Mutating a nanobody against a NifU family protein

The target is a NifU family protein from the Terrabacteria group.

Target sequence: MDTVNSTNETEKKFATSDDPETEKKIIEVINKLRPYLQRDGGDLEYVKFEDGVVYVHVLGACSGCMFISDDIKEGVELILVEEVPGVNEVIAI

Starting nanobody, numbered sequentially rather than by an antibody scheme: QLQLVESGGGLVQAGGSMRLSCAASRNISRDTVGWHRQAPGKQRELVAKIVAFYPDYADSVKGRFTISRDNTKNTVYLQMNSLKVEDTAVYYCAADGIRAPRFYWGQGTQVTVSS

Predicted complex (target, then binder):
């Protein structure tokens, strides 16, 4: 009987998705964006970077902020993708 | 296809101000738009760019130049203050779509700063 632990060791993330240098650039860019967001009553908090995806908390006004801030989230995604090689997407959690 | 048309250049005395405009033939709200310049005998250099709401500047113009965009007019501006003779160049607007592999250039506008 083949004892196959279906854990595939090659599936461990040896990919550069959690590269410390890339994460540092992401945080630097987010910090530069915050004054622009704070001017409009919003803010961002960096959470993590994984598999080309930056996760953030969107801070600011009421529960409707995500709908009102869709243009801001899209803008932040455009900025991070442009400024930081390796970023493919931004997700608000 | 994207066409870019620069305007607003001309002759100005050192210490003066000038605003350049870059009008696009389509919506450019999702494009990276930049201003480049080329002085006689020199290579073209990036002066300022804007991605969404975020501007970035060459060190030589920080604090003096401001890039902005008006998406309702498909236009990007370069406000140039405290102009110096070394700012004399042909200024080009350029756009690069995030998902488009093409880089589009305007035909340029001359800025001449006299002492």

Every structure and binding outcome here is a computed prediction, with no measurement behind it.

1. What does K49S do? In the nanobody's CDR2, K49 forms a salt bridge with target E83. Result: Predicted binding is much weaker than for the starting design. No reliable pose emerges, probably because short, uncharged serine cannot replace the charge pair.

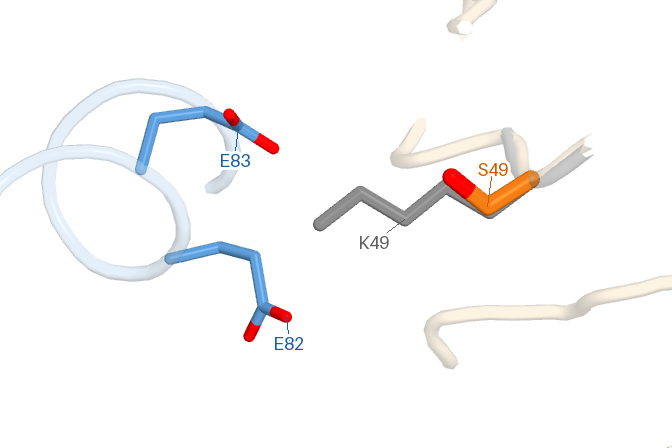
K49S overlaid on the earlier pose near target E82 and E83, with the old side chain gray, the new one orange and target residues blue. The close-ups each come from a single predicted structure, whose polar contacts are dashed; the discussion ignores those that don't recur across predictions.

2. How does T32V/Y54L/I98V/A100S fare? Binder T32 grazes target E82, Y54 lies against target K32, L33, Y36 and I79, I98 touches target L78, and A100 has no lasting contact. Result: The set is predicted to be beneficial and becomes the working design. V32 packs against target E82, L54 keeps all its partners but K32, V98 adds target V81 and E82, and S100 stays free. Binder F53 also gains target L33. Compact nonpolar side chains may fit these helices better, though no single mutation can be credited.

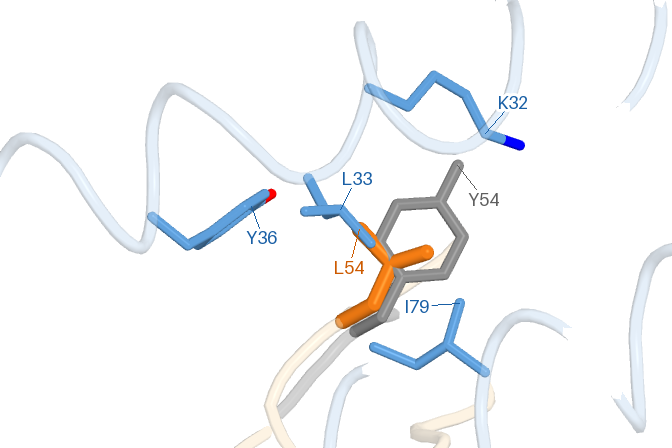
Y54L beside target K32, L33, Y36 and I79.

3. What about V51I/V98L/R99K/F103T? Binder V51 sits on target L78, I79 and E82, V98 on target L78, V81 and E82, and R99 on target V81, while F103 has no steady partner. Result: This candidate is predicted to destabilize the complex greatly. I51 retains only target I79, and L98 and K99 both lose target V81. Thinner packing along the helix is a plausible cause.

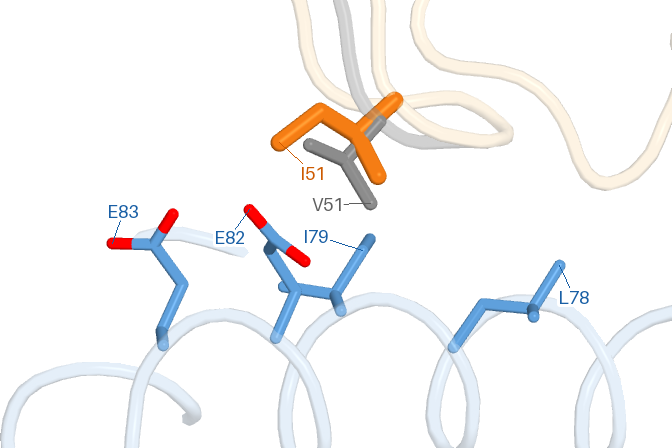
V51I with target L78, I79, E82 and E83.

4. Does P101E matter? P101, in the binder's CDR3, makes no lasting target contact. Result: The mutation is predicted to be deleterious. E101 finds no partner either, and binder V98 loses target V81 and E82. Proline may hold the loop in shape, or the added negative charge may suit this acidic surface poorly.

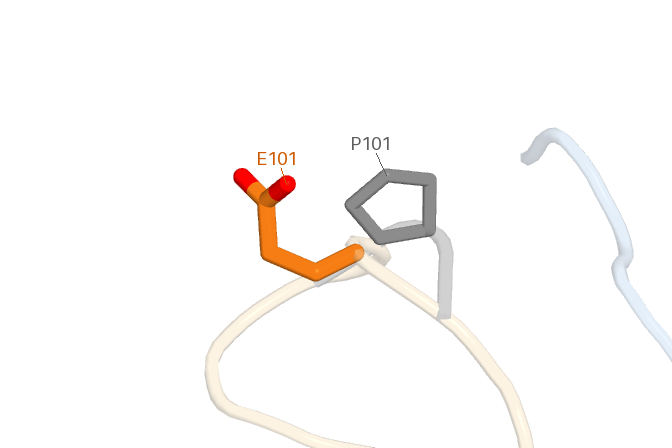
P101E, with the old binder overlaid on the new pose and no target residue close enough to draw.

5. What does V98L do alone? Binder V98 nestles against target L78, V81 and E82. Result: Predicted binding is weaker. The pose shifts, L98 loses target E82, and binder R99 slips off target V81. Leucine's longer shape seems to fit this spot less well.

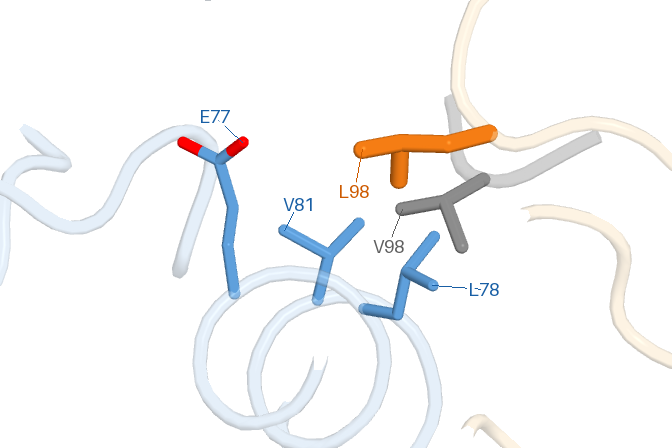
V98L near target E77, L78 and V81, with the old binder overlaid on the new pose.

6. What follows from F53V? Binder F53 spans two target helices, touching L33, Y36, G75, V76 and I79. Result: A large destabilization is predicted. The nanobody cannot be placed with confidence, which suggests that valine is too small to fill this hydrophobic groove.

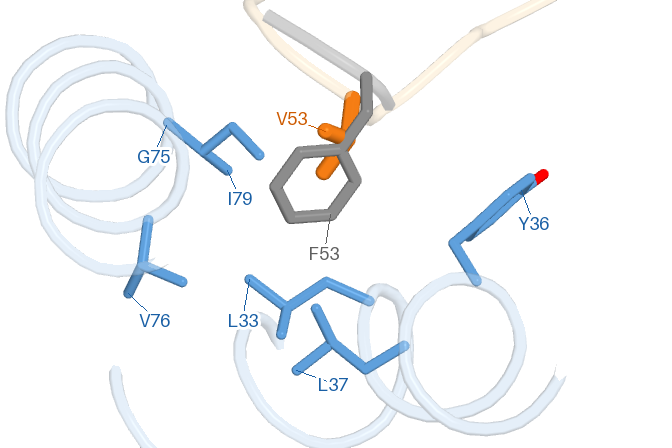
F53V overlaid on the earlier pose among target L33, Y36, G75, V76 and I79.

7. How does V32I compare? V32, in the binder's CDR1, rests on target E82. Result: The mutation is predicted to destabilize the complex. I32 keeps that contact, but binder R30 loses target L78 and V98 loses target V81 and E82. The extra methyl group may nudge neighboring loops out of place.

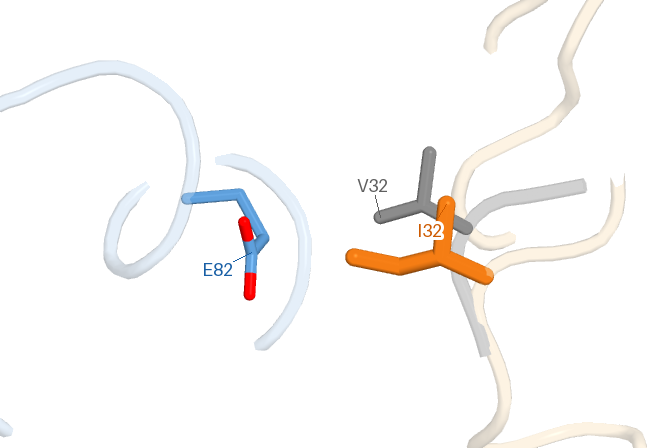
V32I next to target E82.

8. What happens with R30N/V51L/V98I/R99S? Binder R30 forms a salt bridge with target E74 and touches L78, while V51, V98 and R99 together cover target L78, I79, V81 and E82. Result: Predicted binding is far weaker. With no dependable pose, the contacts cannot show which mutation is responsible.

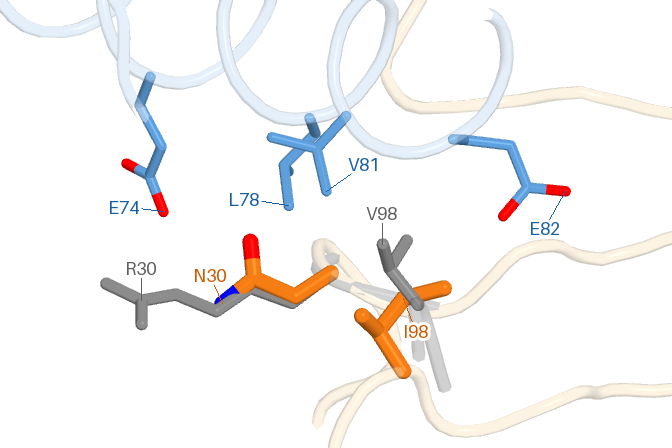
V98I and R30N overlaid on the earlier pose by target E74, L78, V81 and E82.

9. What is the effect of D96R? D96, in the binder's CDR3, has no steady target partner. Result: The mutation is predicted to stabilize the complex greatly and joins the working design. R96 forms a salt bridge with target E82. The charge reversal probably both removes repulsion and supplies a side chain long enough to reach the glutamate.

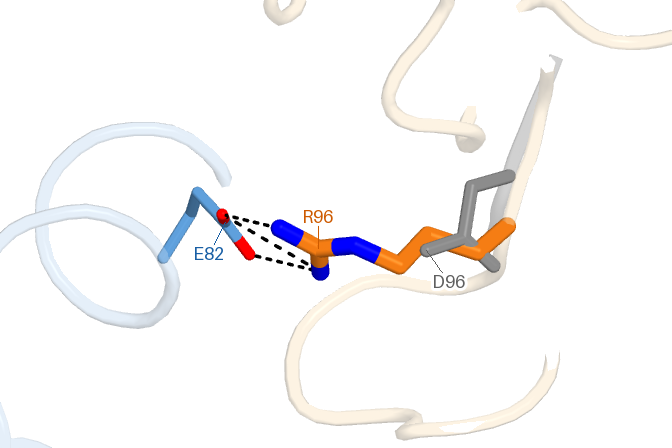
D96R with target E82.

10. How does V32T/L54Y/R96D/P101E perform? Binder V32 and R96 both engage target E82, L54 touches target L33, Y36 and I79, and P101 is free. Result: The combination is predicted to be strongly deleterious. No trustworthy pose is found. Undoing the R96 salt bridge likely contributes, and P101E is already unfavorable alone.

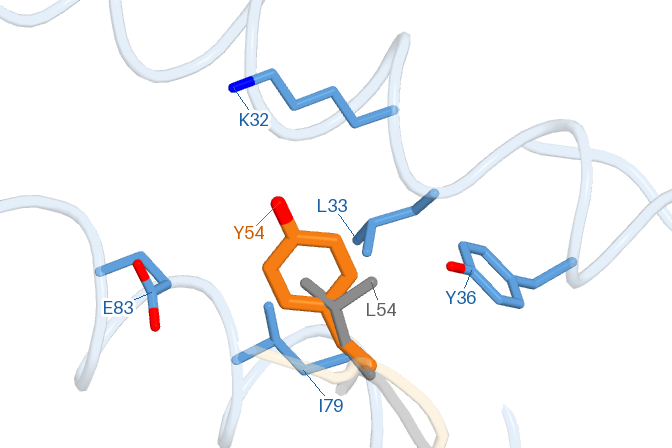
L54Y with target K32, L33, Y36, I79 and E83.

11. And V32T/L54Y/R96D/S100A? This alters the same contacts with target L33, Y36, I79 and E82, along with binder S100, which has no regular partner. Result: Predicted binding is much weaker. The pose is uncertain even with P101 intact, so these reversions together appear sufficient for the loss.

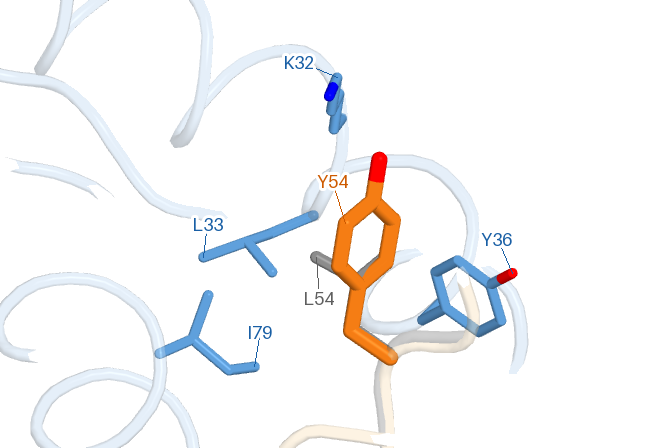
L54Y overlaid on the earlier pose near target K32, L33, Y36 and I79.

12. What comes of R30K/V51Y/L54F/V98R? Binder R30 pairs with target E74, L54 meets target L33, Y36 and I79, and the two valines cover target L78, I79, V81 and E82. Result: The candidate is predicted to destabilize the complex severely. It has no convincing pose, perhaps because three larger side chains crowd a closely packed surface.

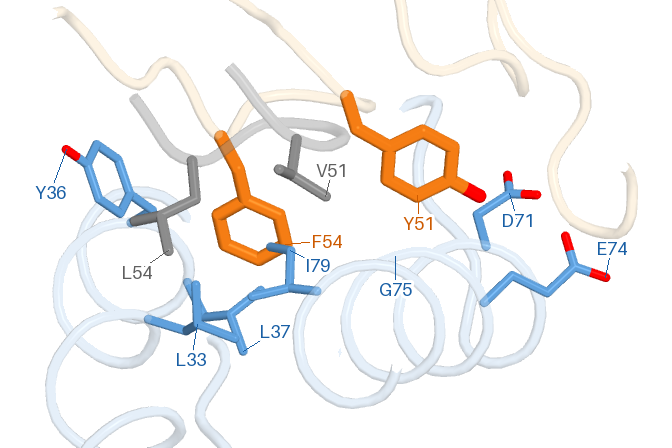
L54F and V51Y with target residues including L33, Y36, E74 and I79.

13. Does R99K change anything? Binder R99 now hydrogen bonds to target N88 and the backbone of V81 and V87, and through its own backbone to target E82. Result: The swap is predicted to be neutral, and the working design keeps R99. K99 retains the bonds to target V87 and N88 and leans on V81, though binder V98 loses target L78. Either long, positive side chain seems to serve.

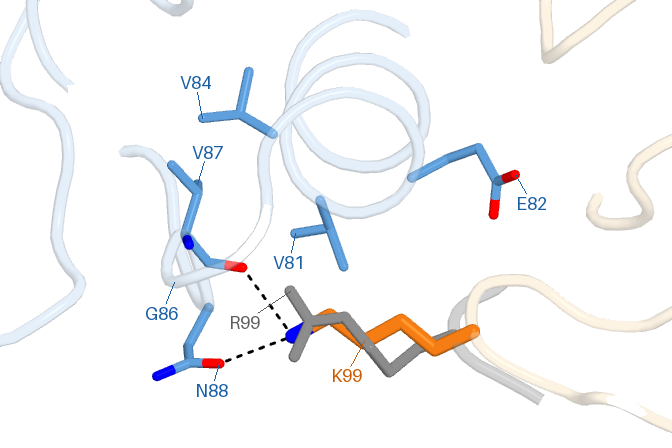
R99K near target V81, E82, V87 and N88.

14. Where does V32I/L54Y/R96D/R102Y lead? Binder V32 and R96 contact target E82, L54 lies on target L33, Y36 and I79, and R102 has no lasting contact. Result: Far weaker binding is predicted. No pose is reliable. Losing the R96 charge pair is again a likely factor, although the mutations cannot be separated.

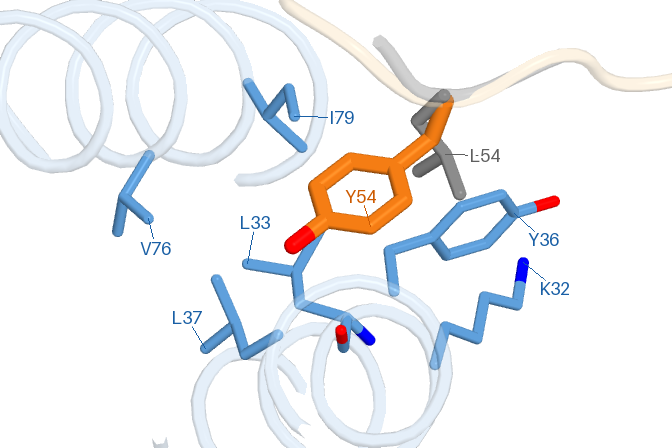
L54Y overlaid on the earlier pose by target K32, L33, Y36 and I79.

15. What does V51I do by itself? Binder V51 contacts target L78, I79 and E82. Result: Predicted binding is essentially unchanged, so V51 stays. I51 keeps those partners and adds target E83, while binder F53 gains target L37. There appears to be room for an extra methyl group, but no clear reward.

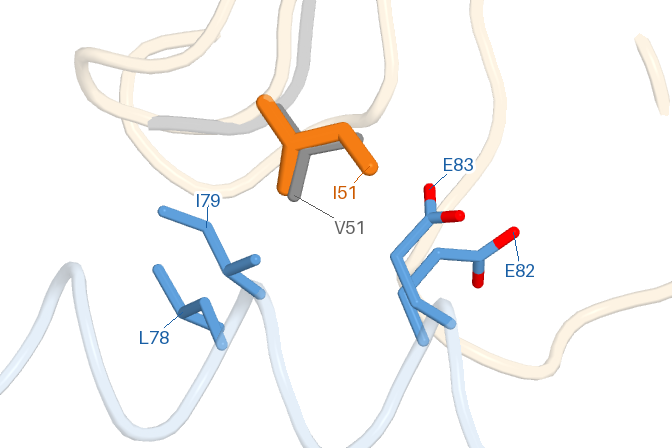
V51I against target L78, I79, E82 and E83.

16. How about R30K/V32L/F53M/V98K? Binder R30 pairs with target E74, V32 touches target E82, F53 fills the groove between the helices, and V98 meets target L78, V81 and E82. Result: The set is predicted to be highly deleterious. K30 keeps the salt bridge and K98 makes one with target E77, but M53 holds only target L33, and binder R99 loses its bonds to target V87 and N88. A new charge pair apparently cannot offset the losses.

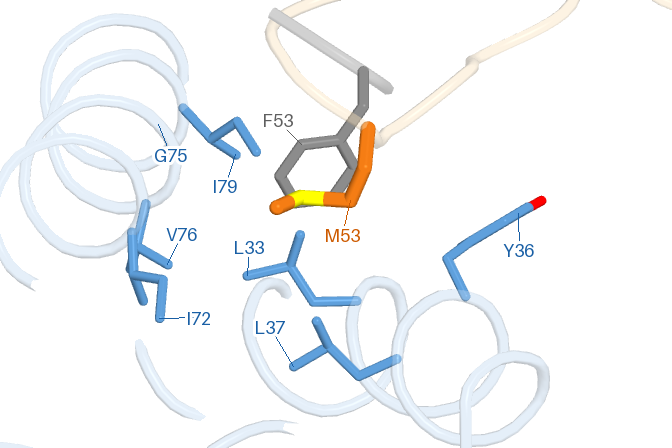
F53M among target L33, Y36, G75, V76 and I79.

17. What happens with R30N alone? Binder R30 has a salt bridge to target E74 and rests against L78. Result: A neutral effect is predicted, and R30 is retained. N30 touches target L78 without the salt bridge, suggesting that this charge pair adds little.

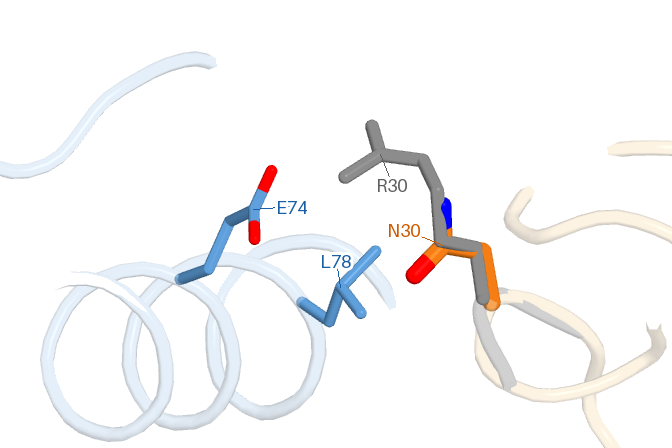
R30N beside target E74 and L78.

18. How does V51Y fare on its own? Binder V51 lies against target L78, I79 and E82. Result: The mutation is predicted to destabilize the complex substantially. Y51 gains a hydrogen bond to target E83 but loses L78. The ring is probably too bulky for a site that accepts valine or isoleucine.

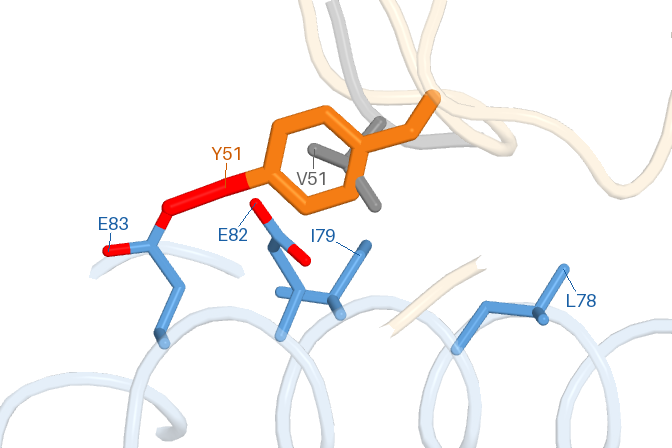
V51Y with target L78, I79, E82 and E83.

19. What does F53Q bring? The binder's F53 ring contacts target L33, Y36, G75, V76 and I79. Result: Predicted binding is much weaker. Q53 only brushes target Y36, and binder R99 loses its bond to target V81, although K49 gains a salt bridge with target E82. A polar amide seems a poor substitute for the ring in this groove.

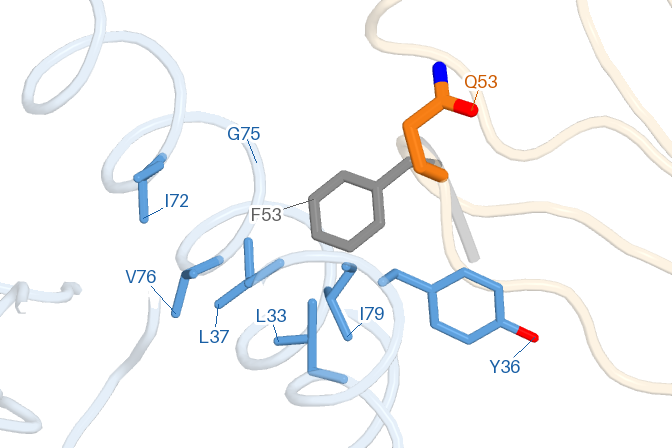
F53Q among target L33, Y36, G75, V76 and I79.

The best design overall is candidate 9, which carries T32V/Y54L/D96R/I98V/A100S and is predicted to bind far more strongly than the start.

Final sequence: QLQLVESGGGLVQAGGSMRLSCAASRNISRDVVGWHRQAPGKQRELVAKIVAFLPDYADSVKGRFTISRDNTKNTVYLQMNSLKVEDTAVYYCAARGVRSPRFYWGQGTQVTVSS

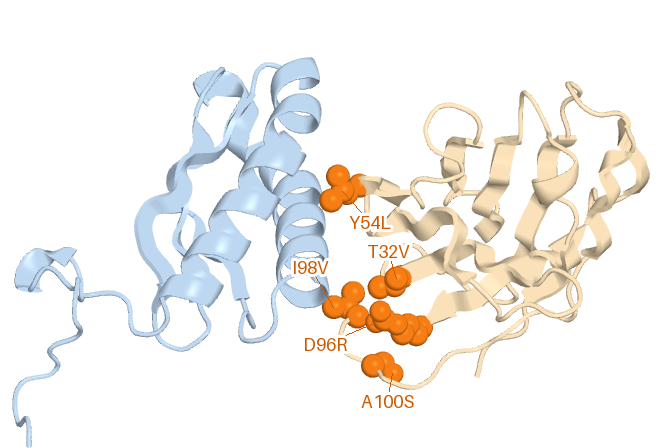
The final complex, with the target pale blue, the binder pale orange and side chains that differ from the start as orange spheres.

The predictions favor a binder that combines hydrophobic packing with well-placed positive charges. Binder F53 fills the groove lined by target L33, Y36, G75, V76 and I79, flanked by A52, L54 and P55. Compact side chains suit the target helix from L78 to E82: valine at binder positions 32 and 98, and valine or isoleucine at 51. Binder K49 and R96 pair with target E83 and E82, and arginine or lysine at 99 reaches the target loop at V87 and N88. The salt bridge from binder R30 appears dispensable.

On the binder, the predictions disfavor a small or polar residue at 53, tyrosine at 51, extra bulk at 32 or 98, loss of the lysine at 49, and acidic residues at 96 or 101.